Nanobody design against a galactitol-specific IIA component

The target was the galactitol-specific IIA component of a sugar phosphotransferase system from Lactobacillaceae. None of this work involved laboratory measurement: the structures and the effects on binding were all computed.

Target sequence: MFSKSLVNLNVCVNNADELFDFIGKDAHEKGFANENYVRGLKKREAQYPTGLIFSDIKLALPHVDSIYINKPFIYVAKNAFPLKWFQMGDSKEMEVNNFLFLGIKEPQKQVGLLSSIIASFQDKSFVDDFKKIDTSDVMVKLMINKFAQIAV

Starting nanobody sequence: QVQLQESGGGLVQPGGSLRLSCAASGRISDVAAASWFRQAPGKEREFVATARWSKDGTFYADSVQGRFTVSRDNAKNTVYLQMNSLKPEDTAVYYCAILQYVRGSGLYFYWGQGTQVTVSS

Computed backbone of the complex, before any changes:
């Protein structure tokens, strides 16, 4: 689920479409998602935005229907500057530069993981560590340490 | 699919307490978390507290830590926010929110209509 090859903390794109092209193509080429994944990301985000404002961080959770996913994954991305985004639920405008691309293959088994991700980004200690980390190796260790023991 | 109704807001003096309730109705399955947010006039909506739906786990914004307590009653599909030691800065419309995972489809976030909390002498 976590791999340093699924971390890019130095993305420098100008908008959501470029981000989905860049990260989505990489996830597809690595075998985690099928050929329709990028198109699915763009369509789903436009219809159901995934932006969230936590107490200490803003985050988006781009994801798609499980039919686009070959293997479960979480792709961690940070863009160099905030991108225009929209809030989950009510589509209000926001800015965001932190992203977790969610590859959900077995949705019923992953509810506990999703709950834990949301809870962790409300935790100031975890968020402080997440913000400071600028290398893929350290980021993967943080994510594995926090989430590897979560069942369902 | 999910409808949320907040209640329990009102006017209270500084130092007072209020208990907010949020009743959820509709399809209440695969809920990841229930949260409280607030929005003061002219400000952005901000996170207040969250509870995990199926497991123990609560999280609070720094501004309310130690004063507010979130809890849930899964039998009643209801989440609560106990607010103690209230300050004028806590004056806001308080919103309940539920994050639901719909199998095969993804994450969906539902908002309540809000309940006004006013803290003034």
């Amino acid at each position: 689920m976590f791999s340093k090859s699924l971390v890019n903390l130095n993305v420098c794109v100008n908008n959501a479409d470029e981000l989905f092209d860049f990260i989505g193509k990489d996830a597809h080429e690595k075998g985690f998602a099928n050929e329709n994944y990028v198109r699915g990301l763009k369509k789903r985000e436009a219809q159901y935005p995934t932006g969230l404002i936590f107490s200490d961080i803003k985050l988006a959770l781009p994801h798609v229907d499980s039919i686009y996913i070959n293997k479960p994954f979480i792709y961690v991305a940070k863009n160099a500057f905030p991108l225009k985004w929209f809030q989950m639920g009510d589509s209000k405008e926001m800015e965001v530069n932190n992203f977790l691309f969610l590859g959900i293959k077995e949705p019923q088994k992953q509810v506990g993981l999703l709950s834990s991700i949301i809870a962790s980004f409300q935790d100031k200690s975890f968020v402080d560590d997440f913000k400071k980390i600028d290398t893929s190796d350290v980021m993967v260790k943080l994510m594995i340490n926090k989430f590897a023991q979560i069942a369902v | 699919q999910v409808q949320l109704q907040e209640s329990g807001g009102g006017l209270v003096q500084p130092g007072g307490s209020l208990r907010l309730s949020c009743a959820a109705s509709g399809r209440i399955s695969d809920v990841a978390a229930a949260s409280w947010f607030r929005q003061a006039p002219g400000k952005e909506r901000e996170f207040v507290a969250t509870a995990r739906w199926s497991k123990d786990g609560t999280f609070y914004a720094d501004s309310v830590q130690g004063r507010f307590t979130v809890s849930r009653d899964n039998a009643k599909n209801t989440v609560y926010l106990q607010m103690n030691s209230l300050k004028p800065e806590d004056t806001a419309v308080y919103y309940c929110a539920i994050l639901q995972y719909v199998r095969g489809s993804g994450l969906y976030f539902y908002w309540g209509q809000g309940t006004q909390v006013t803290v003034s002498s």

The site combined a helical stretch of the target, from P107 to K124, with neighbouring residues that included R44, Y48, L52, H63 and M88. The nanobody met it with all three CDRs and part of its framework. Residues are numbered sequentially along each chain, without an antibody numbering scheme. Each variant was made from, and compared with, the best design up to that point, called the reference.

1. The substitutions T50->G, Y101->R and Y108->A together made a far poorer predicted binder. In the reference, the binder's CDR3 residue Y101 lay against target I104, P107 and L114, and its Y108 against target Y48, while T50 in CDR2 only grazed target Q122. The variant could not be placed reliably on the target. Putting a charge beside a nonpolar patch and removing a ring were both plausible costs, but their effects could not be separated.

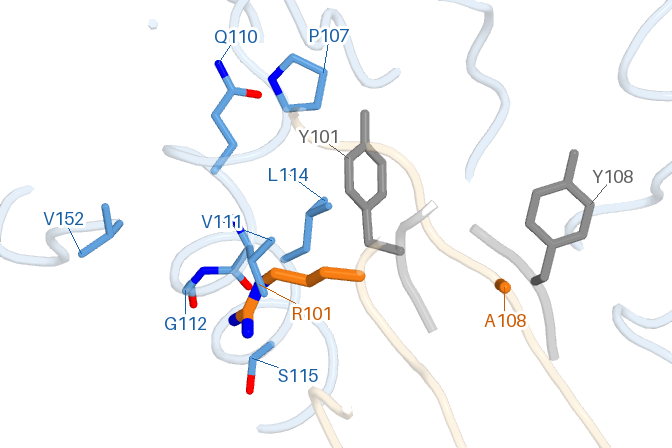
Y101->R and Y108->A laid onto the reference pose near target P107, V111 and L114, with old side chains in gray, new ones in orange and target residues in blue. These views use one predicted model apiece and draw its polar contacts as dashes; the text goes by what most predictions agree on, which may be fewer bonds.

2. With S35->H, T50->S and G106->R, computed binding went down sharply. Binder S35 in CDR1 had made no lasting contact, T50 had brushed target Q122, and G106 in CDR3 had lightly touched target R44 and H63. No dependable complex emerged. An arginine at 106 may have crowded the loop or been repelled by target R44, although the other substitutions could also have been responsible.

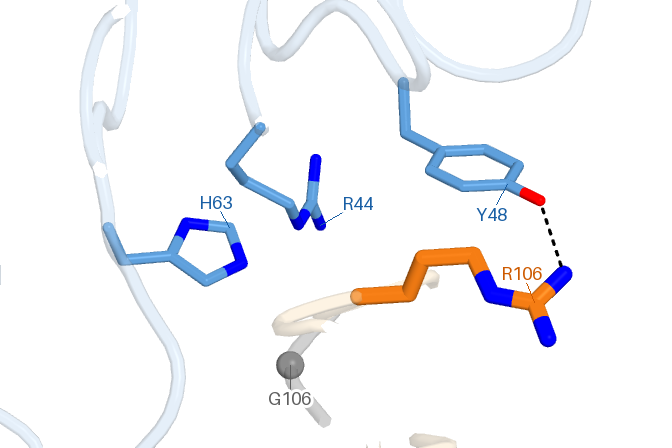
G106->R with target R44, Y48 and H63.

3. F109->S alone badly underperformed in silico. The binder's phenylalanine, in CDR3, had rested on target L52 and M88, and with serine the binding position became uncertain. A small hydroxyl side chain covers little of such a hydrophobic surface, which suggested that this position needed nonpolar bulk.

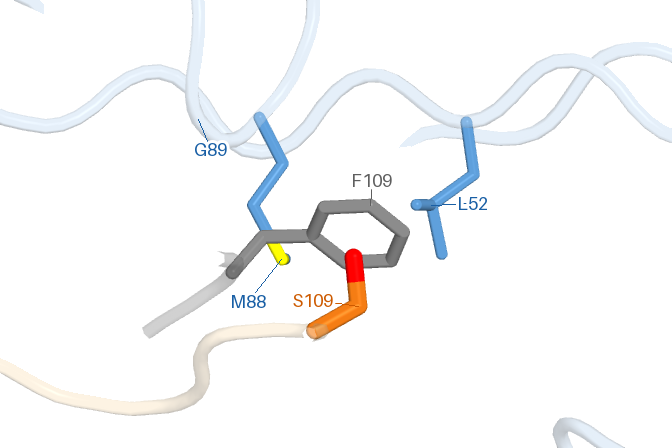
F109->S beside target L52, M88 and G89.

4. Predicted affinity decreased steeply with F59->A. This binder residue in CDR2 had laid its ring against target A119 and Q122, toward the far end of the helical stretch. The alanine variant gave no trustworthy pose, probably because a methyl group could not replace the ring's broad contact.

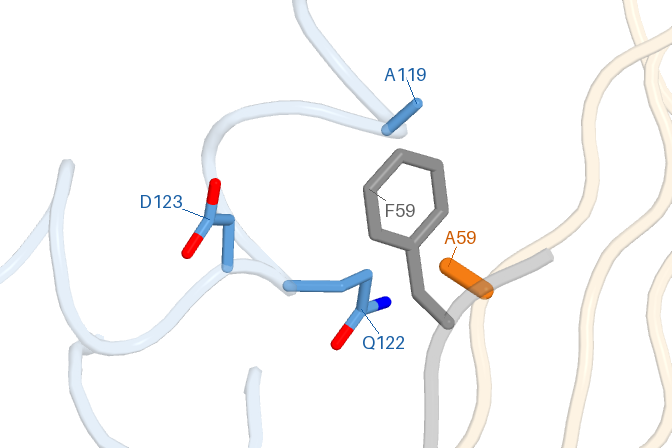
F59->A near target A119, Q122 and D123.

5. A32->H came out far behind in the prediction. Binder A32 in CDR1 had sat against target S115 and hydrogen-bonded to it through its own backbone. With histidine, no convincing arrangement was found. A backbone bond requires a close approach, so an imidazole ring may simply have been too large for the space.

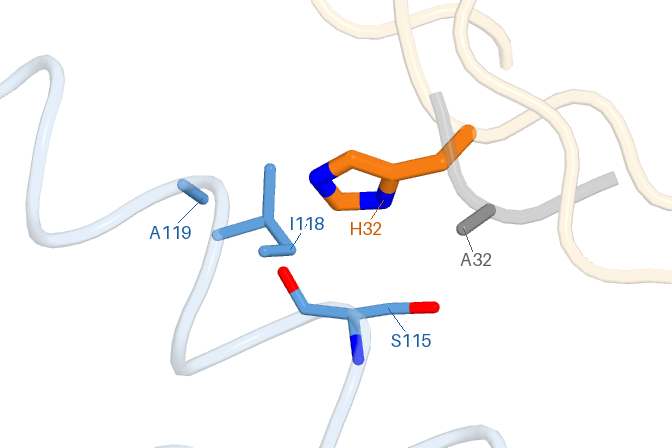
A32->H facing target S115, I118 and A119.

6. L107->N produced a large fall in computed binding. The backbone of binder L107 in CDR3 had hydrogen-bonded to target R44 and H63, while its side chain touched target H63 and L114. The variant lacked a reliable pose. Asparagine is close to leucine in size, so the likely problem was a polar amide in largely hydrophobic surroundings.

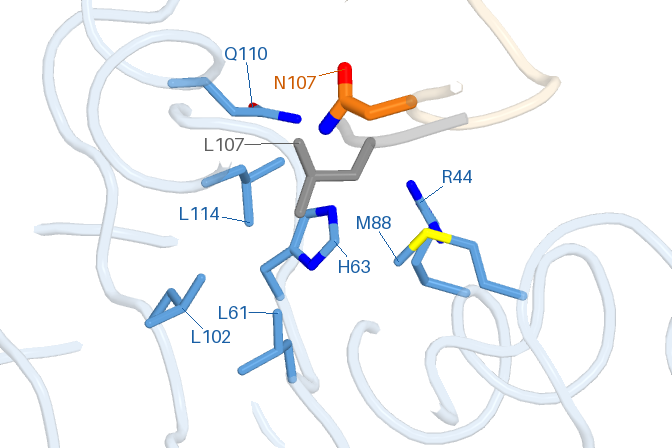
L107->N among target R44, H63, M88, L102 and L114.

7. The variant carrying D30->N was a poorer predicted binder. Binder D30 in CDR1 had leaned on target V111, and the asparagine version could not be positioned with confidence. The substitution kept the shape and removed the negative charge, hinting that the charge mattered. The aspartate had shown no salt bridge, however, so its contacts did not explain the loss.

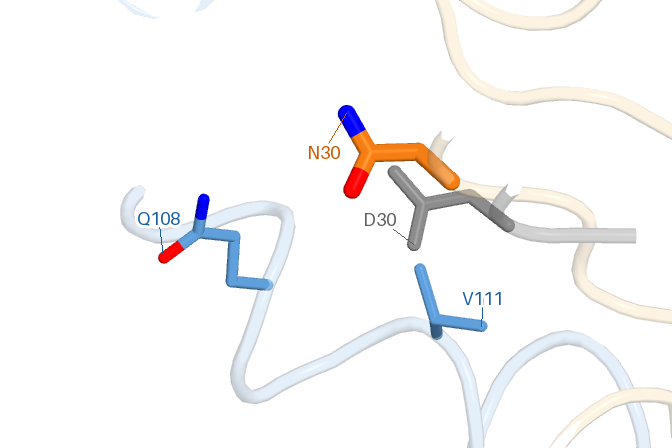
D30->N near target Q108 and V111.

8. F59->D underperformed the reference in silico. The binder again lost the ring that had covered target A119 and Q122, and the model settled on no clear complex. A short, charged side chain was presumably a poor replacement for a flat nonpolar one, and target D123 nearby may have made an acid less welcome.

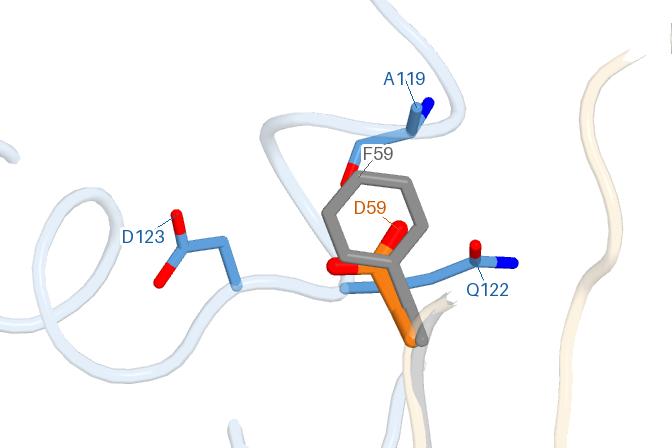
F59->D laid onto the reference pose near target A119, Q122 and D123.

9. With F109->M, predicted affinity increased, and this variant became the reference. Binder M109 kept the contact with target M88 but gave up the one with L52. Elsewhere, binder R52 in CDR2 gained a hydrogen bond to target S116. Unlike serine, methionine preserved hydrophobic bulk, and its flexibility may have let the nanobody settle more comfortably than the rigid ring had.

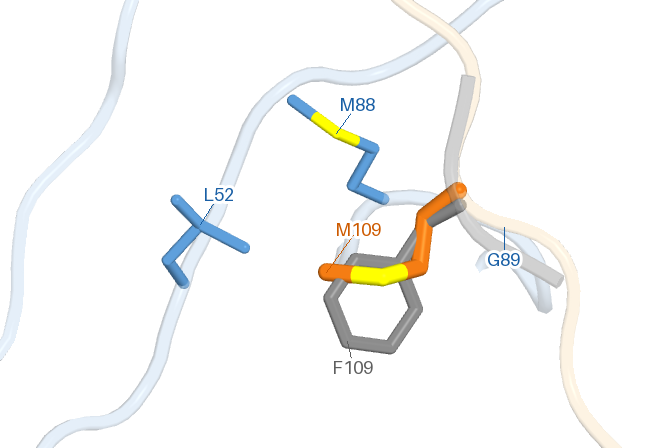
F109->M beside target L52, M88 and G89.

10. G104->H left computed binding about level and was not kept. Both glycine and histidine at this binder CDR3 position only skimmed target D65, while the backbone hydrogen bond from binder A32 to target S115 disappeared. The position seemed to have room for a larger side chain but little for it to grip.

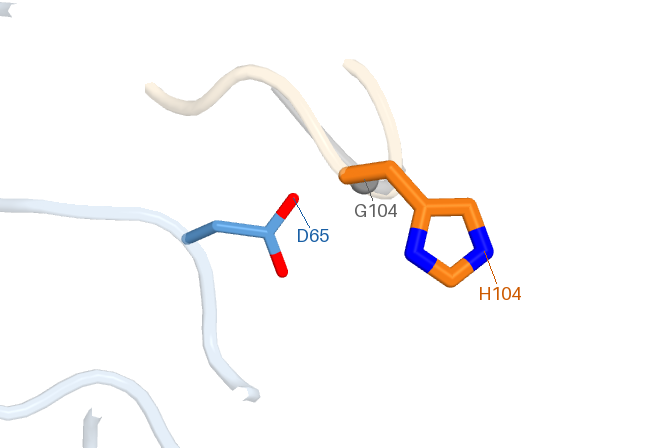
G104->H near target D65.

11. D30->E made no appreciable difference to predicted affinity, so aspartate stayed. The binder's glutamate touched target V111 as before, and binder Y101 picked up a contact with target L114. Set beside the asparagine result, this suggested that the negative charge at 30 counted for more than side-chain length.

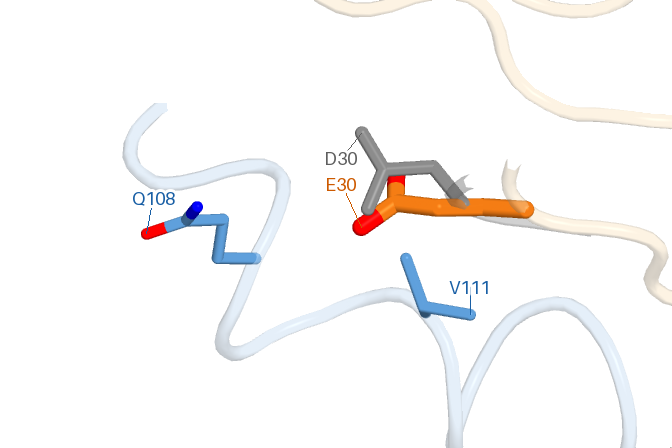
D30->E near target Q108 and V111.

12. Computed binding went down with F59->L. In the current reference, binder F59 rested on target A119, whereas the leucine variant had no well-defined placement. Hydrophobicity alone was apparently insufficient. With alanine, aspartate and leucine all behind, the size and flat shape of the ring offered the simplest explanation.

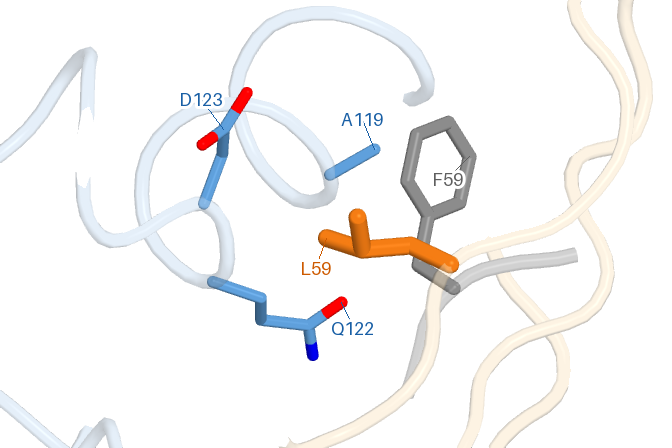
F59->L near target A119, Q122 and D123.

13. L99->S, S105->Y and G106->P, all in the binder's CDR3, together fell far behind in the prediction. L99 had contacted target M88 and I118, the backbone of S105 had hydrogen-bonded to target R44, and G106 had sat at the fringe of target R44 and H63. No credible pose remained. Serine removed hydrophobic surface, tyrosine added bulk and proline restricted the backbone, and any of these could have disrupted the loop.

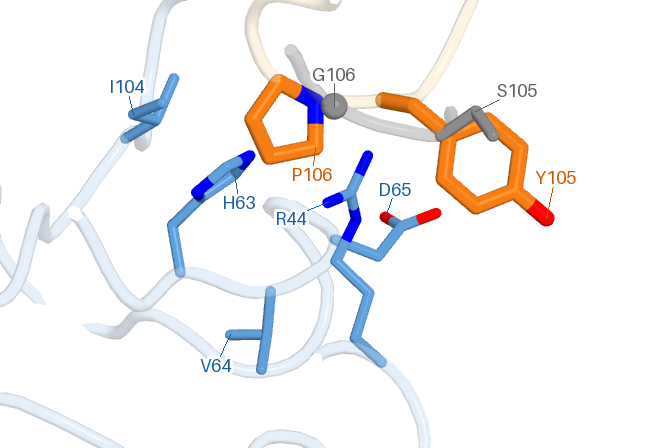
G106->P and S105->Y laid onto the reference pose near target R44, H63 and D65.

14. Y108->H outperformed the reference in silico and was carried forward. The binder's histidine lay against target Y48 just as tyrosine had, and the hydrogen bond between binder R52 and target S116 was lost. A smaller, polar ring may have suited this spot while retaining aromatic contact, but the contacts themselves gave no clear reason for the gain.

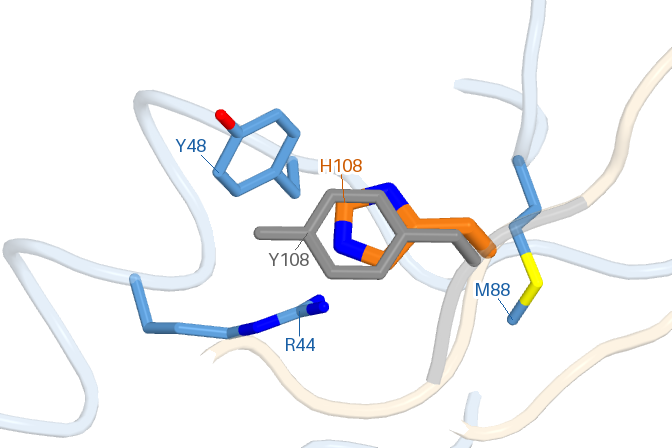
Y108->H with target R44, Y48 and M88.

15. Y101->F came out roughly even in the prediction and was set aside. Binder F101 kept the tyrosine's contacts with target I104 and P107 and added V111, while framework residue R45 of the binder came against target K92. The tyrosine hydroxyl therefore appeared dispensable, and the extra nonpolar contact brought no evident benefit.

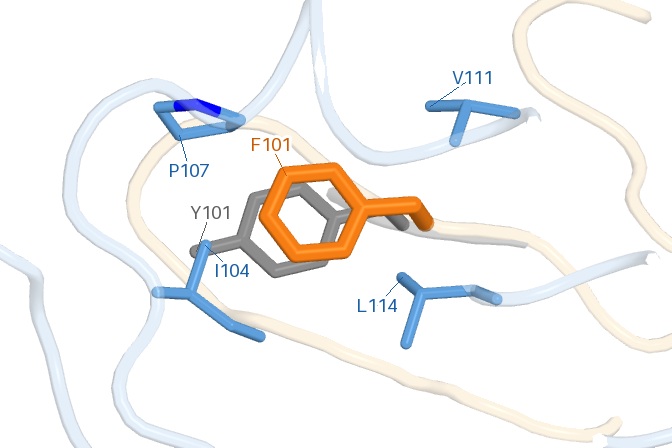
Y101->F among target I104, P107, V111 and L114.

16. After R103->E, predicted affinity was essentially unchanged, and the reference stood. This binder CDR3 residue had reached target P107 and Q108 in the starting design, but by now neither arginine nor glutamate held a persistent contact. Tolerance of a charge reversal was consistent with a side chain facing solvent.

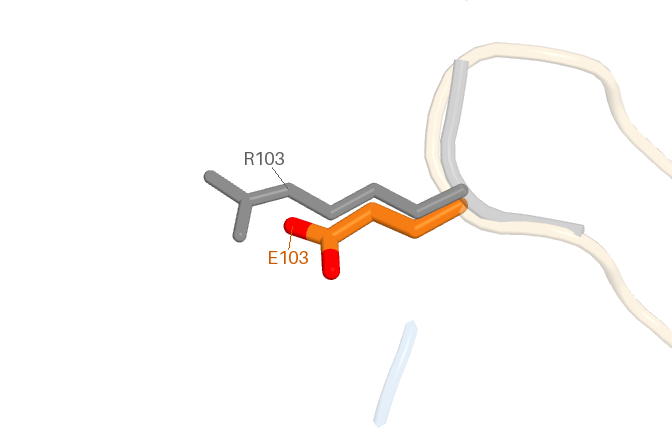
R103->E, with no target residue close enough to be drawn.

17. T50->G, Y101->N and L107->F together made a far better predicted binder, which became the reference. Binder F107 kept the leucine's backbone hydrogen bonds to target R44 and H63 and its contacts with H63 and M88, and also reached target L102, Q110 and L114. Binder N101 exchanged the tyrosine's nonpolar contacts with target I104 and P107 for a hydrogen bond to the P107 backbone and contacts with Q110 and V111. Binder G50 lost the threonine's faint touch on target Q122. Elsewhere, binder A32 met target L114, binder A33 met target I118, and binder D62 formed a salt bridge with target K124. The larger ring may have filled a hydrophobic pocket while the smaller residues allowed a closer fit, but no substitution could be credited individually. T50->G had also appeared in the first variant, so its presence did not determine the outcome.

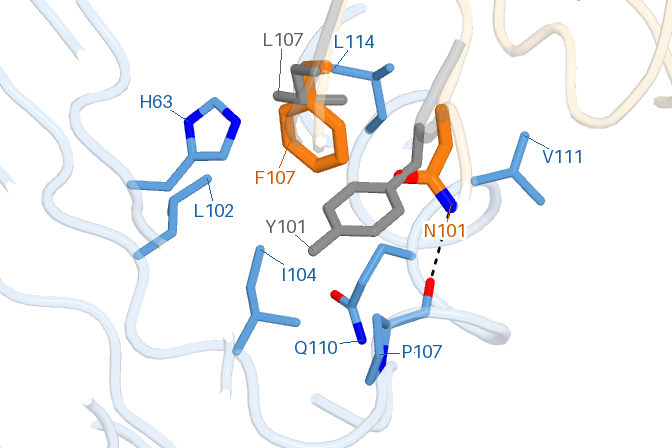
L107->F and Y101->N among target H63, L102, P107, Q110, V111 and L114.

18. Combining D30->Y, A32->G and F107->Y sent computed binding far down, and none was kept. Binder D30 had touched target V111, A32 had fitted against target L114 and S115, and F107 had occupied the pocket lined by target H63, M88, L102, Q110 and L114. The variant's position on the target was unresolved. Losing the acid, losing the methyl group or burying a hydroxyl could each have contributed.

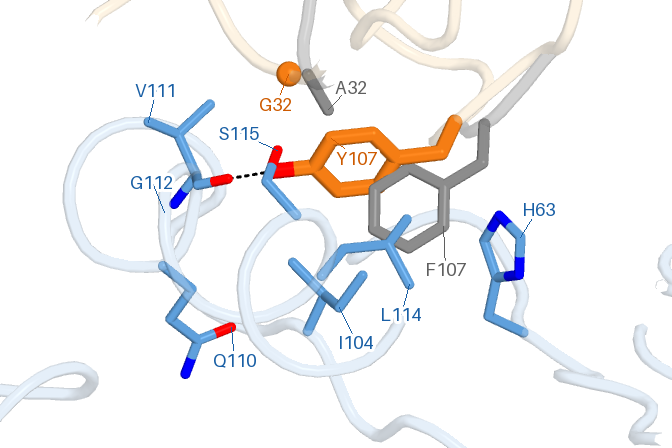
F107->Y and A32->G near target H63, Q110, L114 and S115.

Variant 17 was the best design overall. It carried T50->G, Y101->N, L107->F, Y108->H and F109->M, had a confidently modelled interface, and far outperformed the starting nanobody in silico.

Final nanobody sequence: QVQLQESGGGLVQPGGSLRLSCAASGRISDVAAASWFRQAPGKEREFVAGARWSKDGTFYADSVQGRFTVSRDNAKNTVYLQMNSLKPEDTAVYYCAILQNVRGSGFHMYWGQGTQVTVSS

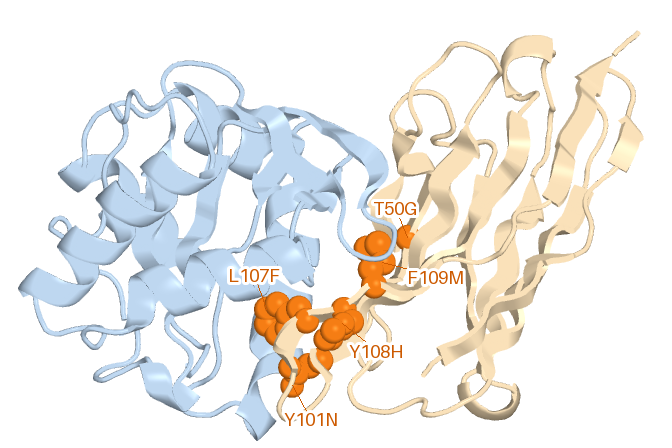
The final complex, with the target in pale blue, the binder in pale orange and the side chains that differ from the start as orange spheres.

For this target, the predictions favored a binder whose CDR3 filled the hydrophobic area around target M88, L102 and L114. Binder position 107 called for a large nonpolar side chain, phenylalanine in the best combination, with the backbones of 105 and 107 hydrogen-bonded to target R44 and that of 107 also to H63. Methionine was preferred at binder 109 against target M88, and histidine at 108 against target Y48. Along the target helix, the predictions favored phenylalanine at binder 59, a small alanine at 32 and an acid at 30. Binder L99 and N101 also lay on that helix, though asparagine was tested only in combination. Framework contacts, including salt bridges from binder E44, R45 and D62 to target K58, D90 and K124 respectively, completed the modelled interface but were never varied.

The predictions argued against small polar residues at binder 107 or 109, a bulky residue at 32, a neutral amide at 30 and loss of the ring at 59. Replacing binder G106 or adding a hydroxyl to F107 looked risky, although both were tried only alongside other substitutions. Binder positions 103 and 104 tolerated the changes made there without any predicted gain.